An antibody Fv against a Youngiibacter DUF5655 protein

The target was a DUF5655 domain-containing protein from Youngiibacter, possibly just one domain of it.

Target sequence: MDMLSADSLHRFFRADEGRVSLFCCIREAIGAFGDSNEQMGKSQISFGTRRKFAWVWMPVHTGKGRPEGCLVLTLSLRRKADSLRIAEAVEPYPGRWTTHIIISDARDIDDEVRGLIEEAYLLSK

Starting antibody Fv: VH: EVKLLESGGGLVQPGGSQKLSCAASGFTSNSIIESWVRQAPGKGLEWIGEIIDDTSLKNYTPSLKDKFIISRDNAKNTLYLQMSKVRSEDTALYYCARYQSGKSEYWGQGTTLTVSS VL: DIVMTQAAFSNPVTLGTSASISCRSSKSLVDRYEIKRLYWYLQKPGQSPQLLIYQVSKRASGVPDRFSSSGSGTDFTLRISRVEAEDVGVYYCAQYIEKHFTFGGGTKLEIK

Predicted structure:
């Protein structure tokens, strides 16, 4: 398991300790389902096994539903999930759903979100 | 099989300092949030504050933030509450609690701090 | 500052009947994209608190379905159908807003 360093996370999140903390909570939730590889891109951190299944990024605009300091958790699913936790879902190709969840506090990573993470993880293998 | 054990309570004089400990054992994953909650004799629950994961990000009840310091020793899997300038109203049973996942939350049995005159 | 208000005592109930416990918050938060962070805890005599309900209406692990909770705005209700002797204790509502937890004063459930 290749984890990004604390220094690189601080640089990526521009020293926002709250966002680093939220990212670490997301990482822990993903890690509960098994090994995956972290990869830092220009604007997102991805998690993958045979295929990438989760991405964490900072929204460009803040406001209602996207409070200051929040993160977006994006999951690759093969269905349109039916959950109030989903901020946006897009189907860029048939049977492939890009599913966005807003995480603004560690408590937002509840059993419903963990279930969606598990689904994405299992699909990636 | 999982267990949280508070310690470090006892009798303290007003104006003194005290450090409480909460040792975690039997957990197979790291906590997401660890917190301190107190209960004065015959009274209800009062949340003191929390520490979030390994980042040392801390949140406190606003009226208590200058008086209490929460910290963690990850090597010992132990949560701490440092208290300064204690007063008689700080007499209470002090619980630690640990949030692991969405609907799973664990509590210790508490340790009693008594502040005498 | 959020204040969570509960009556100190419920009406005493007969075993096997239903009980309701009310909680009122001083602040109403309505957000189309946020989870309402309202919780219910039970503290049985001589025991540590235990989580019953999170996110207004979701039961924690191991909590029987005779416990239910509802509410919106500032008013929330915990309902216990078919009250059993093991349900005796103090029930606390709590809300997590602005990065801190606030407990209500607690409501003691009494059996006739």
């Amino acid at each position: 398991m290749d984890m990004l360093s604390a220094d690189s996370l601080h640089r990526f999140f521009r020293a926002d300790e709250g966002r680093v903390s939220l990212f670490c909570c997301i990482r822990e939730a993903i890690g509960a389902f098994g090994d995956s590889n972290e990869q830092m891109g220009k604007s997102q951190i991805s998690f993958g096994t045979r295929r990438k299944f989760a991405w964490v990024w900072m929204p460009v605009h803040t406001g209602k539903g996207r409070p200051e300091g929040c993160l977006v958790l994006t999951l690759s699913l093969r269905r349109k999930a039916d959950s109030l936790r989903i901020a946006e879902a897009v189907e860029p190709y048939p049977g492939r759903w890009t599913t966005h969840i807003i995480i603004s506090d560690a408590r937002d990573i509840d059993d419903e979100v963990r279930g969606l993470i598990e689904e994405a993880y299992l699909l990636s293998k | 099989e999982v267990k949280l054990l508070e310690s470090g309570g006892g009798l303290v004089q007003p104006g003194g300092s005290q450090k409480l400990s909460c040792a975690a054992s039997g957990f197979t994953s790291n906590s997401i949030i660890e917190s301190w909650v107190r209960q004065a004799p015959g009274k209800g629950l009062e949340w003191i504050g929390e520490i979030i994961d390994d980042t040392s990000l801390k949140n406190y009840t606003p009226s208590l933030k200058d008086k209490f310091i929460i910290s963690r020793d990850n090597a010992k899997n132990t949560l701490y509450l440092q208290m300064s300038k204690v007063r008689s109203e700080d007499t209470a049973l002090y619980y630690c609690a640990r949030y692991q996942s969405g609907k799973s939350e664990y509590w210790g049995q508490g340790t009693t701090l008594t502040v005498s005159s | 500052d959020i204040v969570m208000t509960q009556a100190a005592f419920s009406n005493p109930v007969t075993l096997g009947t239903s009980a309701s416990i009310s909680c009122r918050s001083s602040k109403s938060l309505v957000d189309r994209y946020e989870i309402k962070r309202l919780y219910w805890y039970l503290q049985k005599p001589g025991q540590s608190p235990q989580l019953l309900i999170y996110q207004v209406s979701k039961r924690a692990s191991g909590v029987p379905d005779r416990f239910s909770s509802s509410g919106s705005g500032t008013d929330f209700t915990l309902r216990i159908s078919r009250v059993e002797a093991e349900d005796v204790g103090v029930y606390y509502c709590a809300q997590y807003i602005e990065k801190h937890f606030t407990f209500g004063g607690g409501t003691k459930l009494e059996i006739k």

The site spanned helical stretches around S21 and R107, with neighbouring loops and strands around G65, R85 and I102. Binder residues carry H: (heavy) or L: (light), numbered sequentially along each chain; target residues have no prefix. Every structure, gain, loss and tie here was computed, not measured. Each step modified the baseline, the best design so far.

Step 1. The substitution was D to Q at position L:31, where the aspartate had no steady target contact. The predicted complex was about as tight as the baseline, which was kept. Glutamine found no steady partner either, probably explaining the indifference.

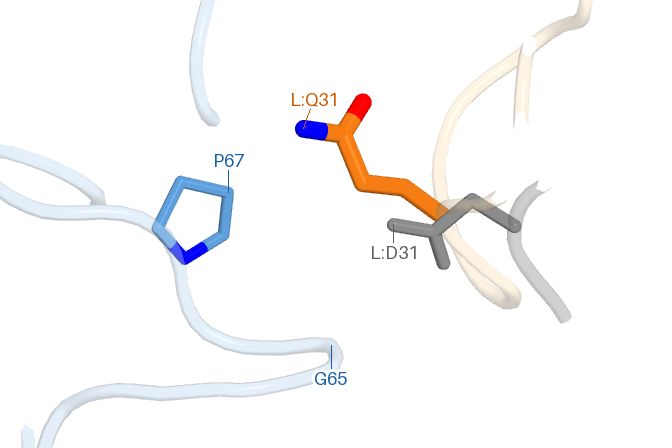
D to Q at position L:31 near G65 and P67, with the old side chain gray, the new one orange and target residues blue. Here and below, any dashes link polar atoms that lie close in one sampled model; the text goes by what most predictions agree on, which may be fewer bonds.

Step 2. This step combined K to M at position L:36, Y to F at L:96 and F to I at L:101. L:K36 had no steady partner, L:Y96 lay against D105 and R107, and L:F101 grazed R107. Predicted engagement waned sharply, and the variant was dropped. It could not be placed reliably on the target, leaving the cause unclear.

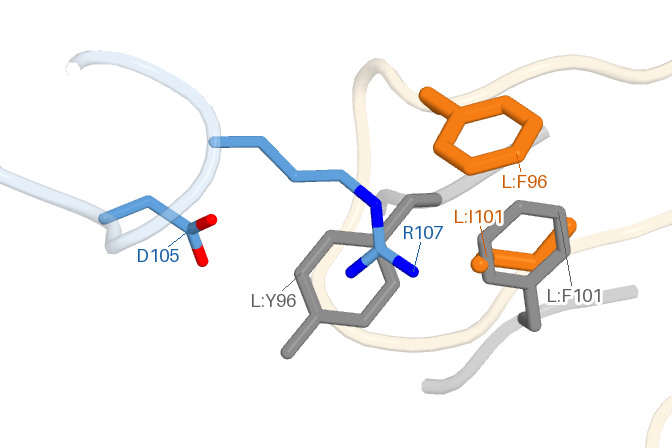
Y to F at position L:96 and F to I at L:101, with D105 and R107.

Step 3. Next came Q to L at position H:100, K to G at L:58 and K to H at L:99. H:Q100 had brushed R114, L:K58 had formed salt bridges with D110 and E112, and L:K99 had skimmed S104 and D105. The set seemed to hurt modelled binding badly and was discarded. No trustworthy pose emerged. Losing the salt bridges may have contributed, but that was not isolated.

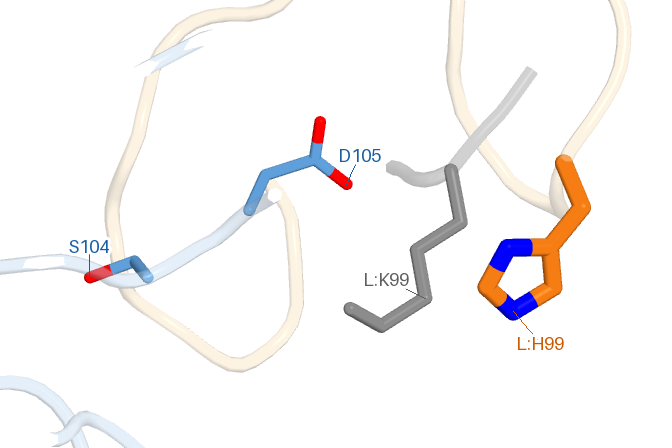
K to H at position L:99, with S104 and D105.

Step 4. The substitutions were D to L at position H:54, which had no steady contact, and E to L at L:34, which grazed P67. Together they greatly helped predicted binding and entered the baseline. H:L54 packed against C24 and L:L34 against I102, while L:R37 gained a hydrogen bond to S104. Leucines probably suited these nonpolar neighbours better than carboxylates, which are costly to strip of water, though their separate shares were unknown.

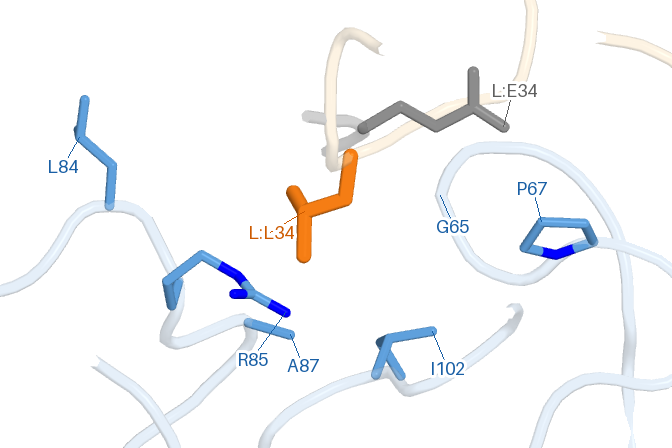
E to L at position L:34, with P67, I102 and nearby target residues.

Step 5. The substitution was I to P at position L:35, where isoleucine rested on R85. Predicted affinity far exceeded the baseline's, so proline was carried forward. It packed against both R85 and D108, L:Y33 gained a backbone hydrogen bond to R85, and L:L34 reached P67 and S104. Proline restricts the backbone and may have held the first light-chain loop in a shape that fitted the target.

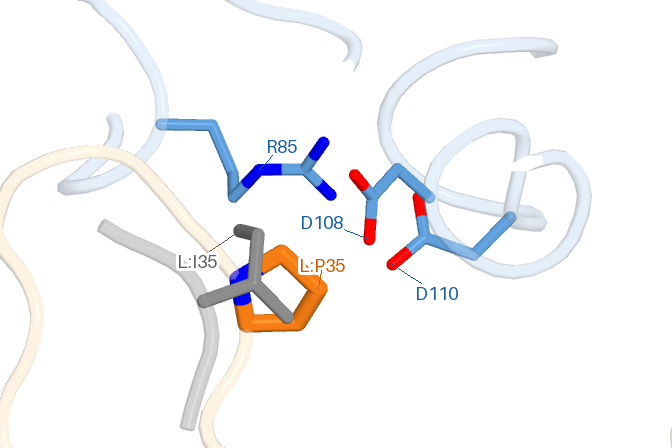
I to P at position L:35, with R85, D108 and D110.

Step 6. This step paired Y to F at position L:33 with K to R at L:58. Besides its backbone bond, L:Y33 had packed against G65, A87 and I102; L:K58 by now only brushed E112. The complex was predicted to be about as tight, and the baseline stood. Phenylalanine kept all the tyrosine's contacts, suggesting the hydroxyl was dispensable. L:R58 formed a salt bridge with E112, without evident net benefit.

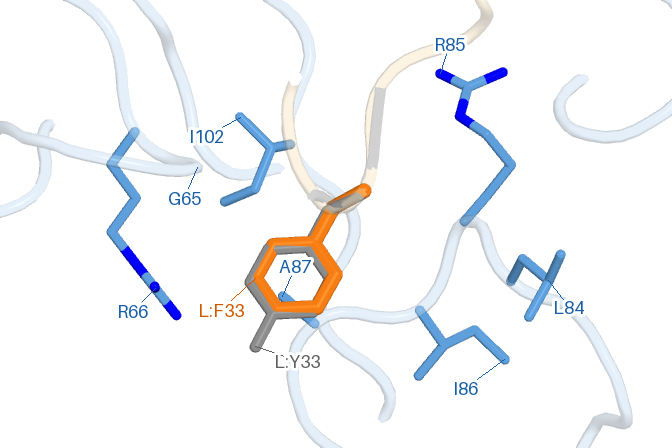
Y to F at position L:33, with G65, R85, A87, I102 and their neighbours.

Step 7. The substitutions were I to M at position H:33 and F to L at L:101, both of which had rested against R107. Modelled engagement persisted essentially unchanged, and neither was adopted. Methionine still packed on R107, plausibly because arginine's carbon chain accepts various nonpolar partners. L:L101 lost steady contact, while L:R37 gained packing against D105.

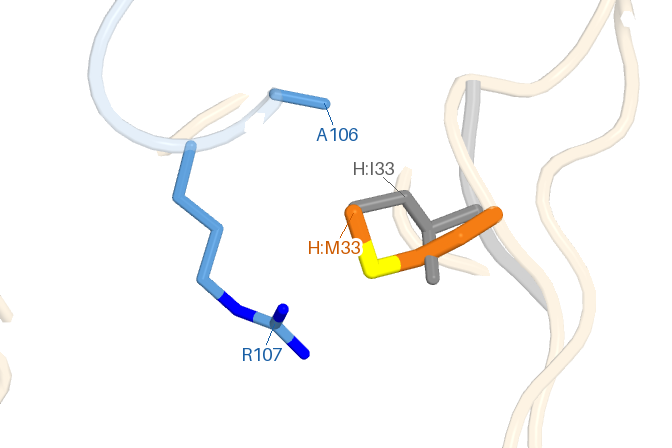
I to M at position H:33, with A106 and R107.

Step 8. Next were E to Y at position H:50 and F to D at L:101. H:E50 had formed a salt bridge with R107 while sitting near the like-charged D105; L:F101 had packed against R107. The pair seemed not to matter for predicted binding and was left behind. H:Y50 only skimmed those two residues, and L:D101 took over the salt bridge, so the changes may have compensated for each other.

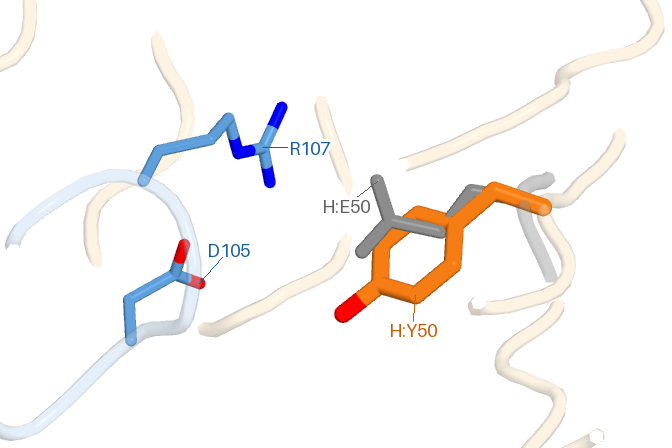
E to Y at position H:50, with D105 and R107.

Step 9. This step joined I to D at position H:33, which lay against R107, with K to Y at L:58, which grazed E112. Predicted binding suffered greatly, and the baseline remained. The variant had no dependable pose. Aspartate might have paired with arginine, but replacing nonpolar packing with a charge may have been costly; the tyrosine could also have been responsible.

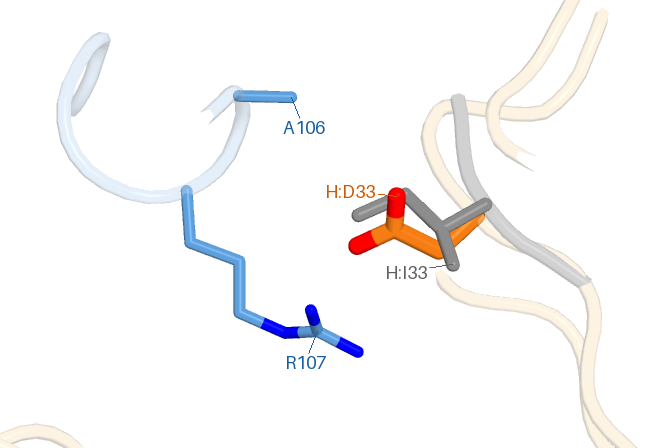
I to D at position H:33, overlaid on the earlier design's pose, with A106 and R107.

Step 10. The substitutions were N to S at position H:30, L to Y at H:57 and D to Q at L:31. In this baseline H:N30 had no steady partner, H:L57 packed against S21, and L:D31 hydrogen-bonded to the G65 backbone. Predicted affinity plainly exceeded the baseline's, and all three were kept. H:Y57 spread across E17, G18 and S21, H:S30 had no steady contact, L:Q31 grazed P67, and L:Y96 gained a hydrogen bond to R107. A broad ring lying over the helix at small G18 was a plausible explanation, though never tested alone.

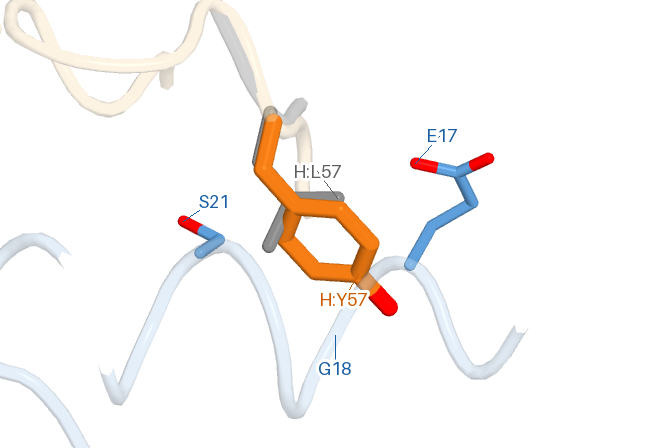
L to Y at position H:57, with E17, G18 and S21.

Step 11. This step combined I to P at position H:52, Y to L at L:33 and Y to K at L:96. H:I52 had brushed S21, C25 and A106. L:Y33 had contacted G65, R85, A87 and I102, and L:Y96 had packed against and hydrogen-bonded to D105 and R107. The predicted complex was much looser, and the variant was set aside. H:P52 still brushed the helix, but H:L54 lost C24. L:L33 kept its packing without the R85 backbone bond. L:K96 formed a salt bridge with D105 but sat near the positive R107. Repulsion and the lost contacts may each have contributed.

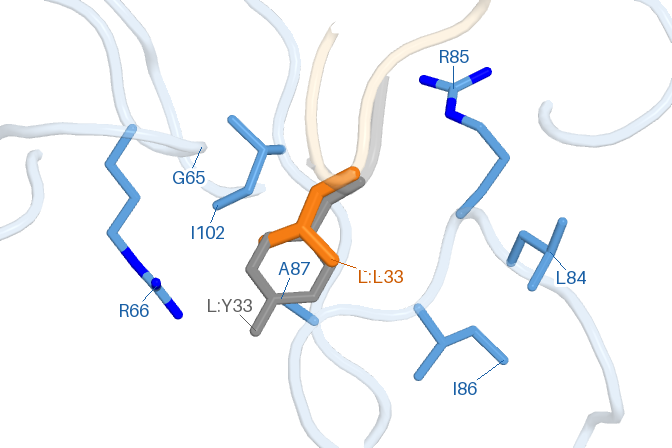
Y to L at position L:33, with G65, R85, A87, I102 and their neighbours.

Step 12. The substitutions were I to L at position H:33, which packed against R107, and R to W at L:32, which skimmed K64 and G65. Computed engagement held roughly steady, so the baseline stayed. Leucine preserved the R107 packing, as methionine had. Tryptophan settled against K64, perhaps too peripheral a contact to matter.

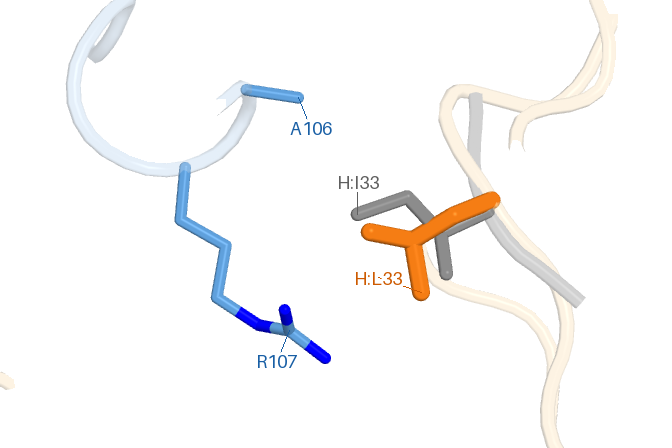
I to L at position H:33, with A106 and R107.

Step 13. The substitution was R to K at position L:32, again replacing the light touch on K64 and G65. It seemed immaterial to predicted binding and was not kept. Lysine merely grazed G65, consistent with a tolerant position at the rim.

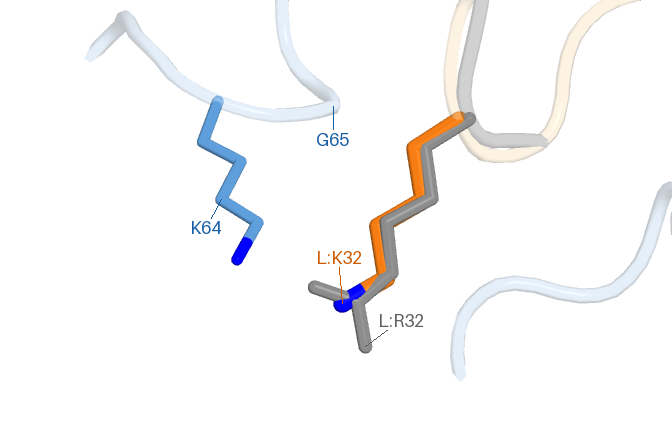
R to K at position L:32, with K64 and G65.

Step 14. The substitution was Y to I at position L:96, removing the ring that packed against and hydrogen-bonded to D105 and R107. Predicted binding hardly changed, and tyrosine was retained. Isoleucine kept only the R107 packing, and L:F101 lost its own. The contacts did not explain this tolerance, but the tyrosine's hydrogen bonds appeared dispensable.

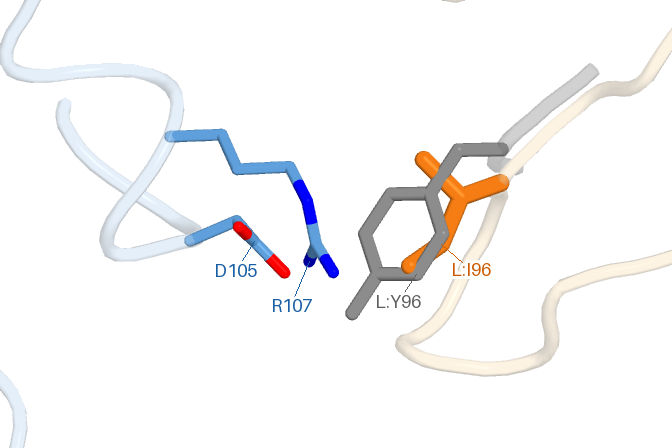
Y to I at position L:96, with D105 and R107.

Step 15. This step combined I to Q at position H:33, Y to L at L:33 and P to Q at L:35. H:I33 had packed against R107, L:Y33 had contacted G65, R85, A87 and I102, and L:P35 had rested on R85 and D108. Predicted affinity trailed the baseline's by far, and none was adopted. H:Q33 still touched R107, but L:L33 again lacked the backbone bond and L:Q35 kept only R85. L:L34 also lost S104, and L:Y96 lost R107. The light-chain loop may have lost the fit that proline had brought, though blame could not be apportioned.

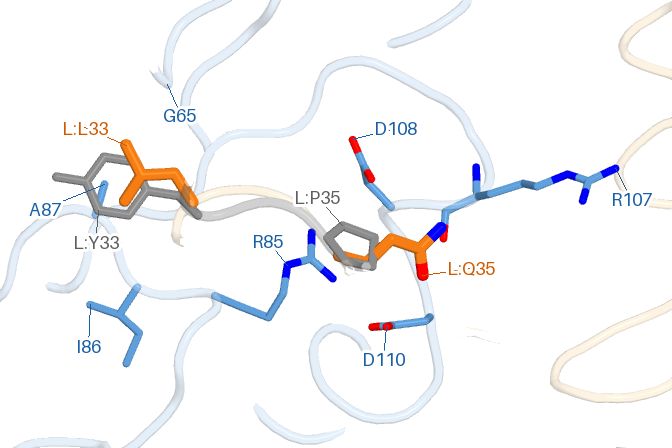
Y to L at position L:33 and P to Q at L:35, with G65, R85, A87, D108 and nearby target residues.

The best design came from step 10, carrying the substitutions of steps 4, 5 and 10. It was predicted to bind far better than the start, with a confidently modelled interface.

Final design: VH: EVKLLESGGGLVQPGGSQKLSCAASGFTSSSIIESWVRQAPGKGLEWIGEIIDLTSYKNYTPSLKDKFIISRDNAKNTLYLQMSKVRSEDTALYYCARYQSGKSEYWGQGTTLTVSS VL: DIVMTQAAFSNPVTLGTSASISCRSSKSLVQRYLPKRLYWYLQKPGQSPQLLIYQVSKRASGVPDRFSSSGSGTDFTLRISRVEAEDVGVYYCAQYIEKHFTFGGGTKLEIK

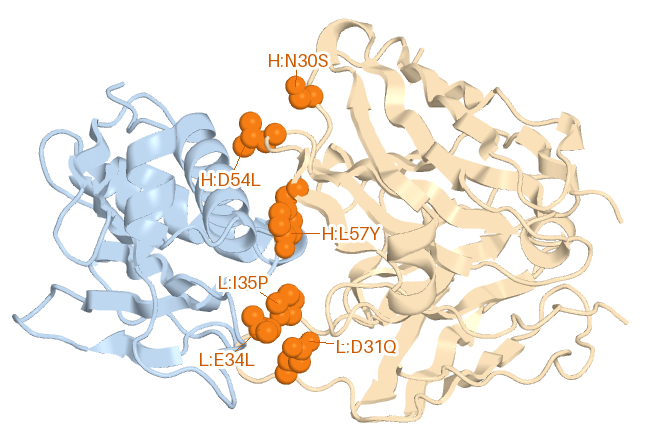
The whole final complex, with the target pale blue, the binder pale orange and side chains differing from the start as orange spheres.

The predictions favored a close-fitting first light-chain loop: an aromatic ring at L:33 over G65, A87 and I102, leucine at L:34 against P67 and I102, and proline at L:35 against R85 and D108. Proline was the only gain shown in isolation. On the helix spanning E17 to E28, they favored leucine at H:54 and tyrosine at H:57, flanking the hydrogen bond from H:T55 to S21.

Around R107, they favored nonpolar side chains at H:33, tyrosine or isoleucine at L:96, and an acidic partner at H:50 or L:101. L:R37 and L:Q55 supplied polar contacts to D108 and D110, though neither was varied. Extra contacts at L:32 and L:58 brought no evident gain. The predictions argued against acids at H:54 and L:34, polar or charged residues at H:33, leucine at L:33, lysine at L:96 and giving up the L:35 proline, although most of these warnings rested on combined substitutions.